Client: An aspartate sits just after a proline, in a loop between two strands of my target, the MerR-type helix-turn-helix domain of Bacillus subtilis multidrug-efflux transporter 1 regulator. What would suit this surface?

The target sequence: YYSIGEVSKLANVSIKALRYYDKIDLFKPAYVDPDTSYRYYTDSQLIHLDLIKSLKYIGTPLEEMKKAQDL

The starting antibody Fv: VH: EVQLVESGGGLVQPGGSLKLSCAASGFTFSNYLINWVRQAPGKGLEWVARILEKPEEYDTYYADSVKDRFTISRDDSKNTAYLQMNNLKTEDTAVYYCARIDPRTRVGMDYWGQGTLVTVSS VL: QTVVTQEPSLTVSPGGTVTLTCGSSTGAVTDGNYPNWVQQKPGQAPRGLIGSTNKRFSGTPARFSGSLLGGKAALTLSGVQPEDEAEYYCLLGEGYTRVFGGGTKLTVL

Consultant: All structures and outcomes here are computed predictions, untested by experiment. HC and LC mark the binder's heavy and light chains, each numbered sequentially. The parent is the best design so far.

Client: Does the LC Tyr96→Ile design bind less well than the starting parent?

Consultant: Yes, it is predicted to bind less well. This CDR-L3 position loses an aromatic ring and a hydroxyl, but neither design has a reliable pose to explain the drop.

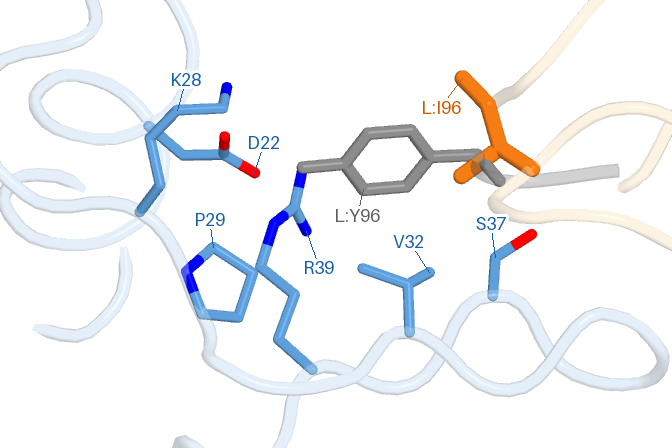
LC Tyr96→Ile, with the old side chain gray, the new one orange, and target Asp22, Lys28, Pro29, Val32, Ser37 and Arg39 blue. These views use one predicted model apiece and draw its polar contacts as dashes; the description keeps to bonds found in a majority of the models.

Client: Would HC Glu53→Asp + HC Glu56→Gln + LC Tyr34→Met + LC Glu94→Tyr make it bind any differently?

Consultant: No, predicted binding is essentially unchanged. These mutations span CDR-H2, CDR-L1 and CDR-L3, yet the pose remains uncertain. The parent stays.

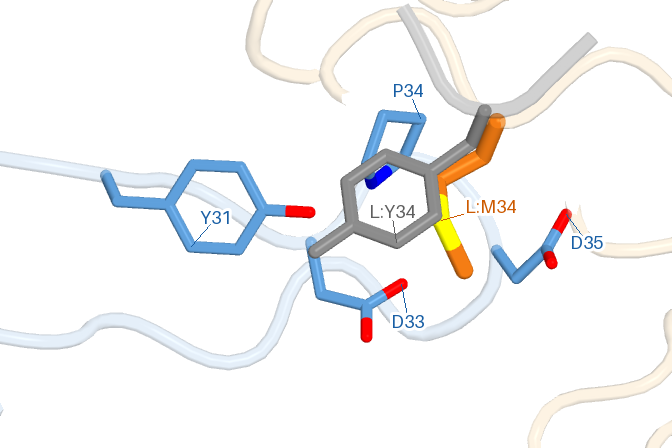
LC Tyr34→Met, shown with target Tyr31, Asp33, Pro34 and Asp35.

Client: Is it a worse binder after HC Glu56→Gln alone?

Consultant: No, it is expected to bind about the same. Removing this CDR-H2 charge does not settle the pose, and the mutation is not kept.

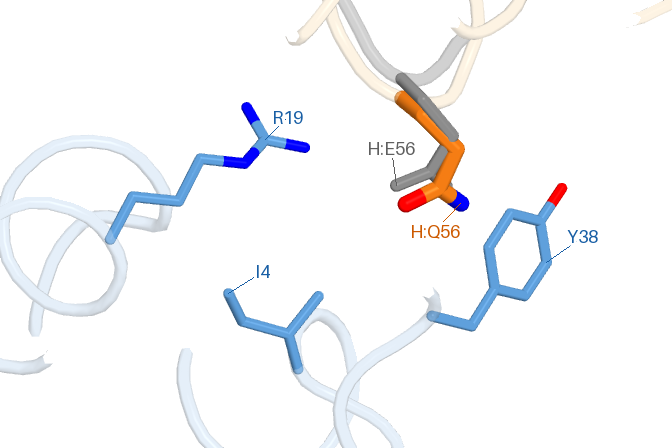
HC Glu56→Gln, shown with target Ile4, Arg19 and Tyr38.

Client: Briefly, what is the expected effect of HC Leu52→Asp?

Consultant: It is expected to diminish binding. A hydrophobic side chain in CDR-H2 becomes a charged one, which is generally costly to bury, though without a trustworthy pose that explanation is a guess.

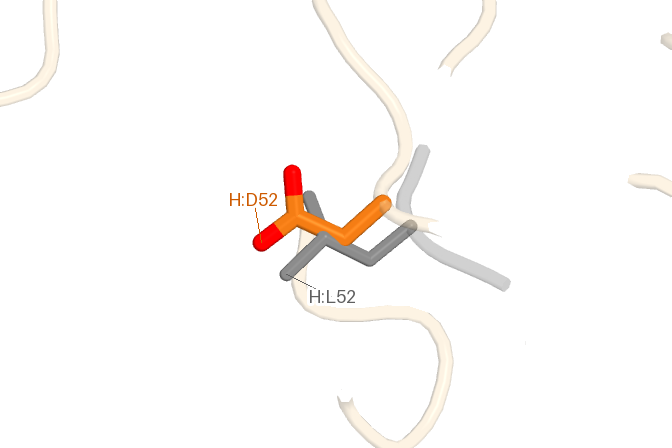
HC Leu52→Asp, with the old binder laid onto the new pose and no target residue near enough to draw.

Client: Does the LC Tyr96→Trp design bind less well than the parent?

Consultant: Yes, less well in the prediction, again with no dependable pose. Since both isoleucine and tryptophan fall short, I infer that tyrosine's shape or hydroxyl matters here.

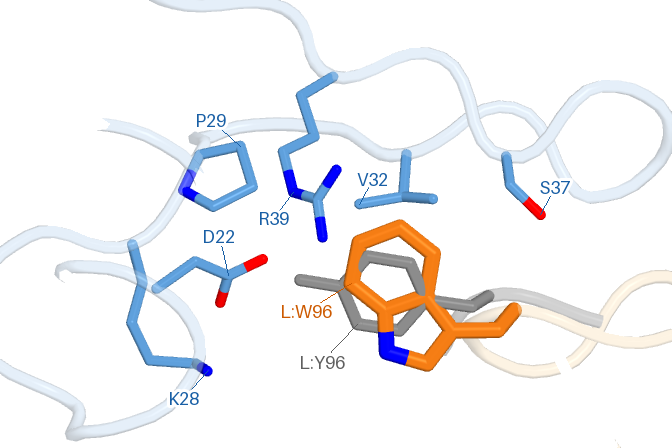
LC Tyr96→Trp, shown with target Asp22, Lys28, Pro29, Val32, Ser37 and Arg39.

Client: Would LC Tyr34→Lys leave it binding any differently?

Consultant: Yes, it is predicted to bind more strongly, and it becomes the parent. A credible pose now appears. The CDR-L1 lysine lies against target Asp33 and Pro34 and forms salt bridges with target Asp33 and Asp35. A flexible, positive side chain plausibly suits this acidic stretch better than a neutral ring.

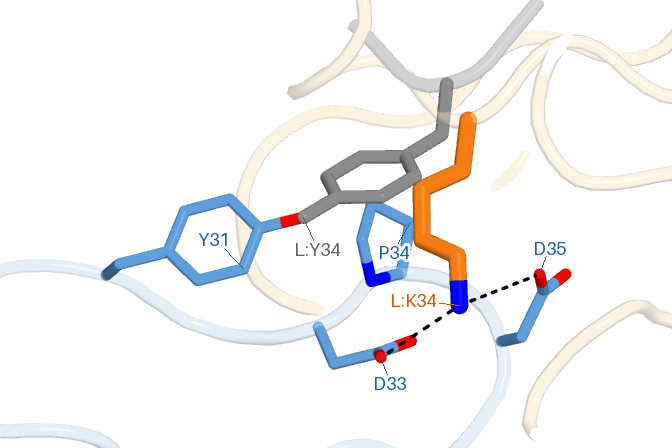
LC Tyr34→Lys, shown with target Tyr31, Asp33, Pro34 and Asp35.

Client: Is that parent a worse binder after LC Arg98→Tyr?

Consultant: Yes, its predicted binding is worse. Both residues rest against target Pro34 from CDR-L3, but the salt bridge to target Asp35 becomes a hydrogen bond. LC Asn36 also gains a hydrogen bond to that aspartate. Perhaps the rigid ring fits too poorly to make up for the lost charge.

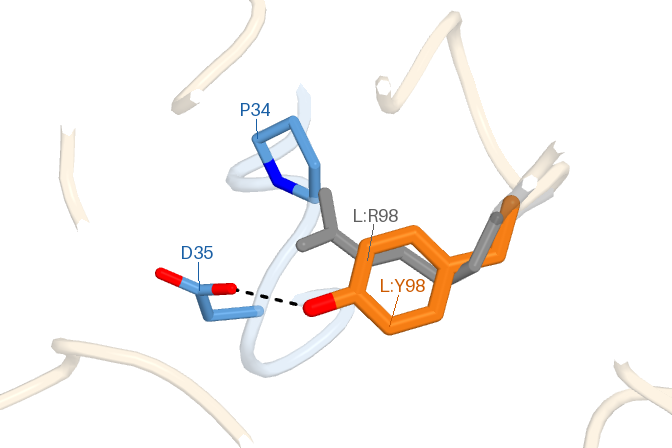
LC Arg98→Tyr, shown with target Pro34 and Asp35.

Client: For my report, what is the expected effect of HC Arg50→Lys?

Consultant: Essentially none is expected. In CDR-H2, arginine hydrogen-bonds to target Ser37 and the backbone of target Pro34 and Asp35. Lysine keeps the bonds to Ser37 and Pro34 but loses contact with Asp35. Elsewhere, HC Glu56 and HC Asp59 lose bonds to target Arg19, as does HC Tyr61 to target Arg39. The contacts don't explain why this costs so little. Arginine stays.

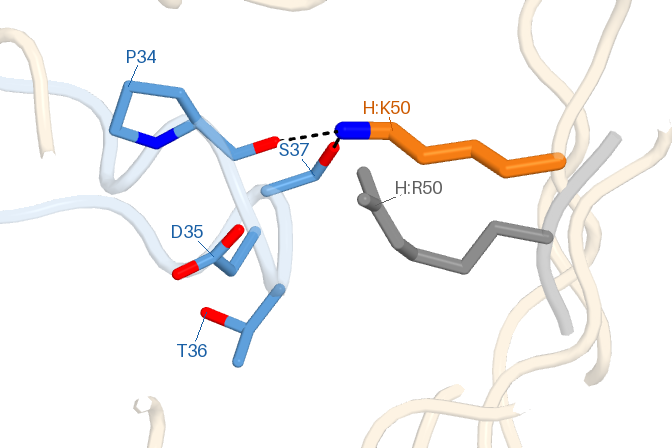
HC Arg50→Lys, shown with target Pro34, Asp35, Thr36 and Ser37.

Client: Does HC Leu33→Val + HC Gly108→Tyr + LC Gly32→Ile + LC Arg98→Pro bind less well than the parent?

Consultant: Yes, predicted binding is far weaker, and the pose becomes uncertain. In the parent, HC Leu33 touches target Thr36, HC Gly108 grazes target Asp35, the LC Gly32 backbone hydrogen-bonds to target Tyr31, and LC Arg98 pairs with target Asp35. Enlarging glycines and introducing proline could crowd or distort these loops, but no single mutation can be blamed.

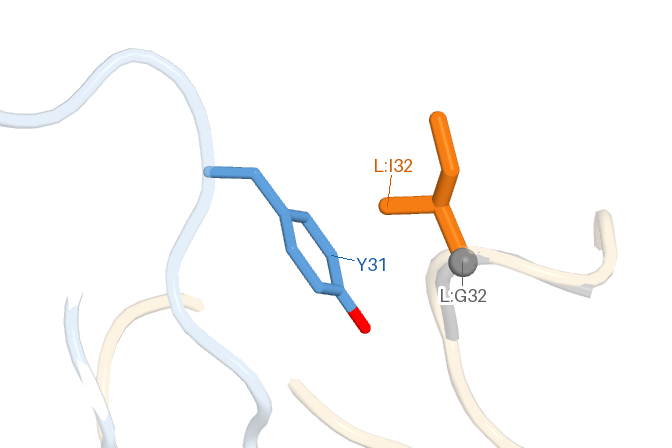
LC Gly32→Ile, shown with target Tyr31.

Client: Would HC Glu57→Gln change how well it binds?

Consultant: No, hardly at all in the prediction, so the parent stands. This CDR-H2 residue's salt bridge with target Arg19 becomes a hydrogen bond, and HC Asp59 loses its own bridge to that arginine. A neutral polar partner appears sufficient.

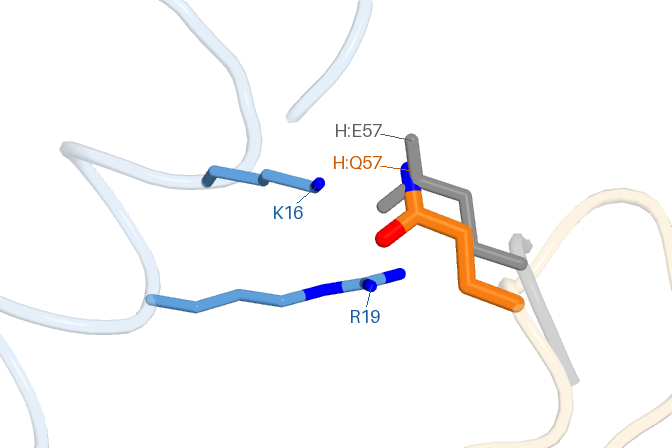
HC Glu57→Gln, shown with target Lys16 and Arg19.

Client: Is it a worse binder after HC Arg50→Asn + LC Asn33→Trp + LC Lys34→Tyr + LC Gly95→Val?

Consultant: Yes, it is predicted to be far worse, with no reliable pose. The arginine and lysine that hold the target's acidic loop are both gone. Bulkier residues also replace LC Asn33 and LC Gly95, which only brush target Pro34 in the parent. Reversing the helpful lysine mutation probably contributes, though the effects cannot be separated.

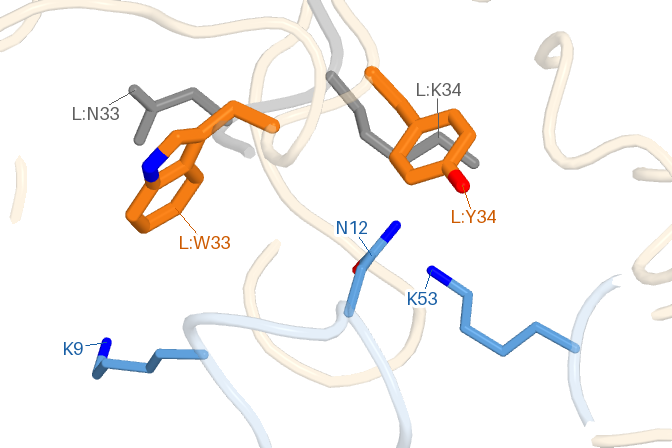
LC Lys34→Tyr and LC Asn33→Trp, with the old binder laid onto the new pose and target Lys9, Asn12 and Lys53 drawn.

Client: In short, what should I expect from HC Glu57→Tyr?

Consultant: Expect diminished binding. Tyrosine leans against target Arg19 where glutamate forms a salt bridge. Since glutamine is tolerated, the likely problem is the added bulk or the loss of any polar bond, more than the missing charge.

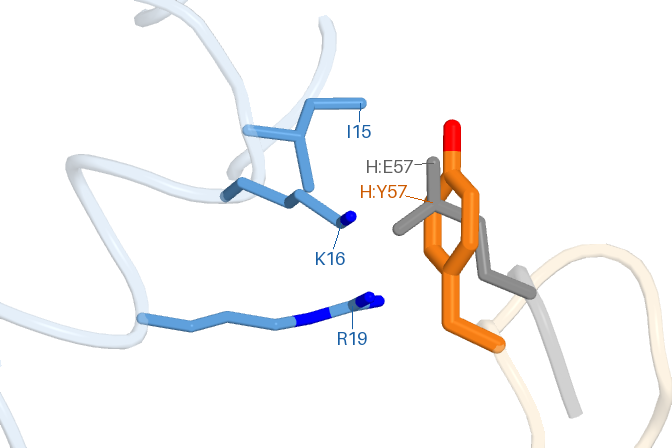
HC Glu57→Tyr, shown with target Ile15, Lys16 and Arg19.

Client: Does the HC Asp59→Gln design bind less well than the parent?

Consultant: No, it is predicted to bind better and is carried forward. This CDR-H2 residue still lies against target Arg19, but trades salt bridges with target Arg19 and Arg39 for a hydrogen bond to Arg39. The HC Glu56 backbone also loses its bond to target Arg19. Those contacts don't explain the gain, although an amide may be easier to bury than a carboxylate.

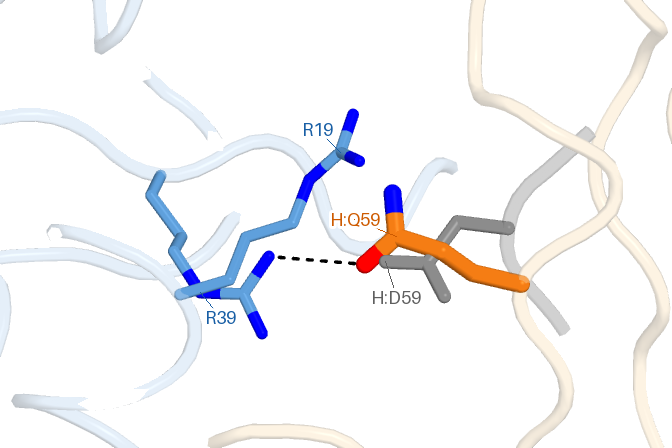
HC Asp59→Gln, shown with target Arg19 and Arg39.

Client: Would HC Glu56→Gln make any difference on this parent?

Consultant: No, modelled binding is much the same, and glutamate stays. Contact with target Tyr38 survives while a salt bridge to target Arg19 goes. HC Gln59 and HC Tyr61 lose hydrogen bonds to target Arg39, and HC Pro103 comes off target Tyr38. A new salt bridge between HC Glu57 and target Lys16 may compensate.

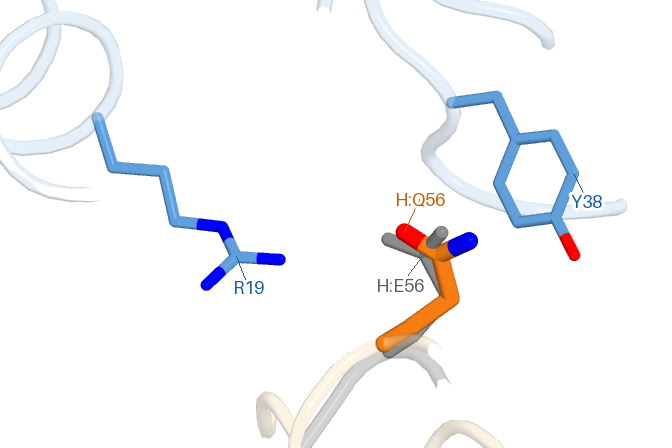
HC Glu56→Gln, shown with target Arg19 and Tyr38.

Client: Is it a worse binder after HC Leu33→Ile + HC Pro55→Lys + HC Val107→Asp + LC Arg98→Gln?

Consultant: No, it is predicted to bind better and becomes the parent. LC Gln98 gives up the salt bridge but hydrogen-bonds to target Asp35 and the backbone of target Pro34. That aspartate also gains packing from HC Arg50 and a hydrogen bond from LC Asn36.

Like the residues they replace, HC Ile33 rests on target Thr36, HC Asp107 skims target Asp35, and HC Lys55 makes no lasting contact. The richer network around the loop may be the reason, but the credit belongs to the set.

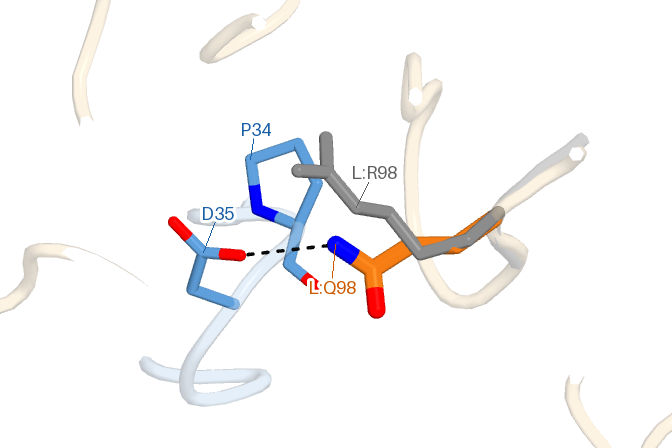
LC Arg98→Gln, shown with target Pro34 and Asp35.

Client: What is the expected effect of HC Ile33→Thr?

Consultant: It is expected to diminish binding greatly. Isoleucine in CDR-H1 sits against target Thr36, whereas the threonine design has no dependable pose. Both side chains are beta-branched, so I infer that hydrophobic bulk matters here.

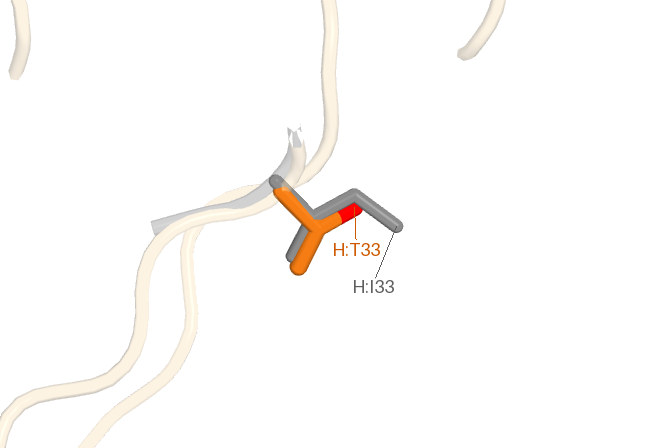
HC Ile33→Thr, with the old binder laid onto the new pose and no target residue near enough to draw.

Client: Which design is best overall?

Consultant: The one carrying HC Leu33→Ile + HC Pro55→Lys + HC Asp59→Gln + HC Val107→Asp + LC Tyr34→Lys + LC Arg98→Gln. It is predicted to bind far better than the start, with moderate confidence in its interface.

Its sequence: VH: EVQLVESGGGLVQPGGSLKLSCAASGFTFSNYIINWVRQAPGKGLEWVARILEKKEEYQTYYADSVKDRFTISRDDSKNTAYLQMNNLKTEDTAVYYCARIDPRTRDGMDYWGQGTLVTVSS VL: QTVVTQEPSLTVSPGGTVTLTCGSSTGAVTDGNKPNWVQQKPGQAPRGLIGSTNKRFSGTPARFSGSLLGGKAALTLSGVQPEDEAEYYCLLGEGYTQVFGGGTKLTVL

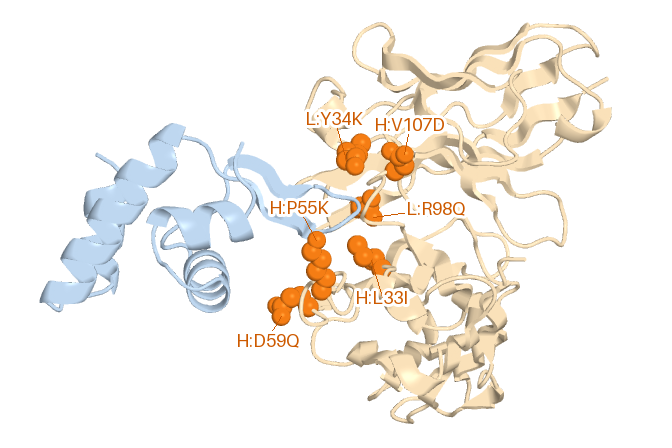
The whole final complex, with the target pale blue, the binder pale orange, and side chains that differ from the start as orange spheres.

Client: So what does this target want from a binder?

Consultant: The predictions favor surrounding target Asp33, Pro34 and Asp35 with positive charges and hydrogen-bond donors. LC Lys34 has the clearest support. It is joined by LC Asn36, LC Gln98 and HC Arg50, where lysine also serves. HC Arg106 pairs with target Asp33, though no mutation tests it.

They also favor leucine or isoleucine at HC 33 against target Thr36, and HC Leu52 against target Tyr38. LC Tyr96 offers both packing and hydrogen bonds to target Asp22 and Arg39. Near target Arg19, polar side chains need not all be charged: glutamate or glutamine suits HC 56 and HC 57, and glutamine is preferred over aspartate at HC 59.

The predictions argue against threonine at HC 33, aspartate at HC 52, tyrosine at HC 57 or LC 98, and isoleucine or tryptophan at LC 96. Enlarging the interface glycines also looks risky, although that evidence comes only from combined mutations.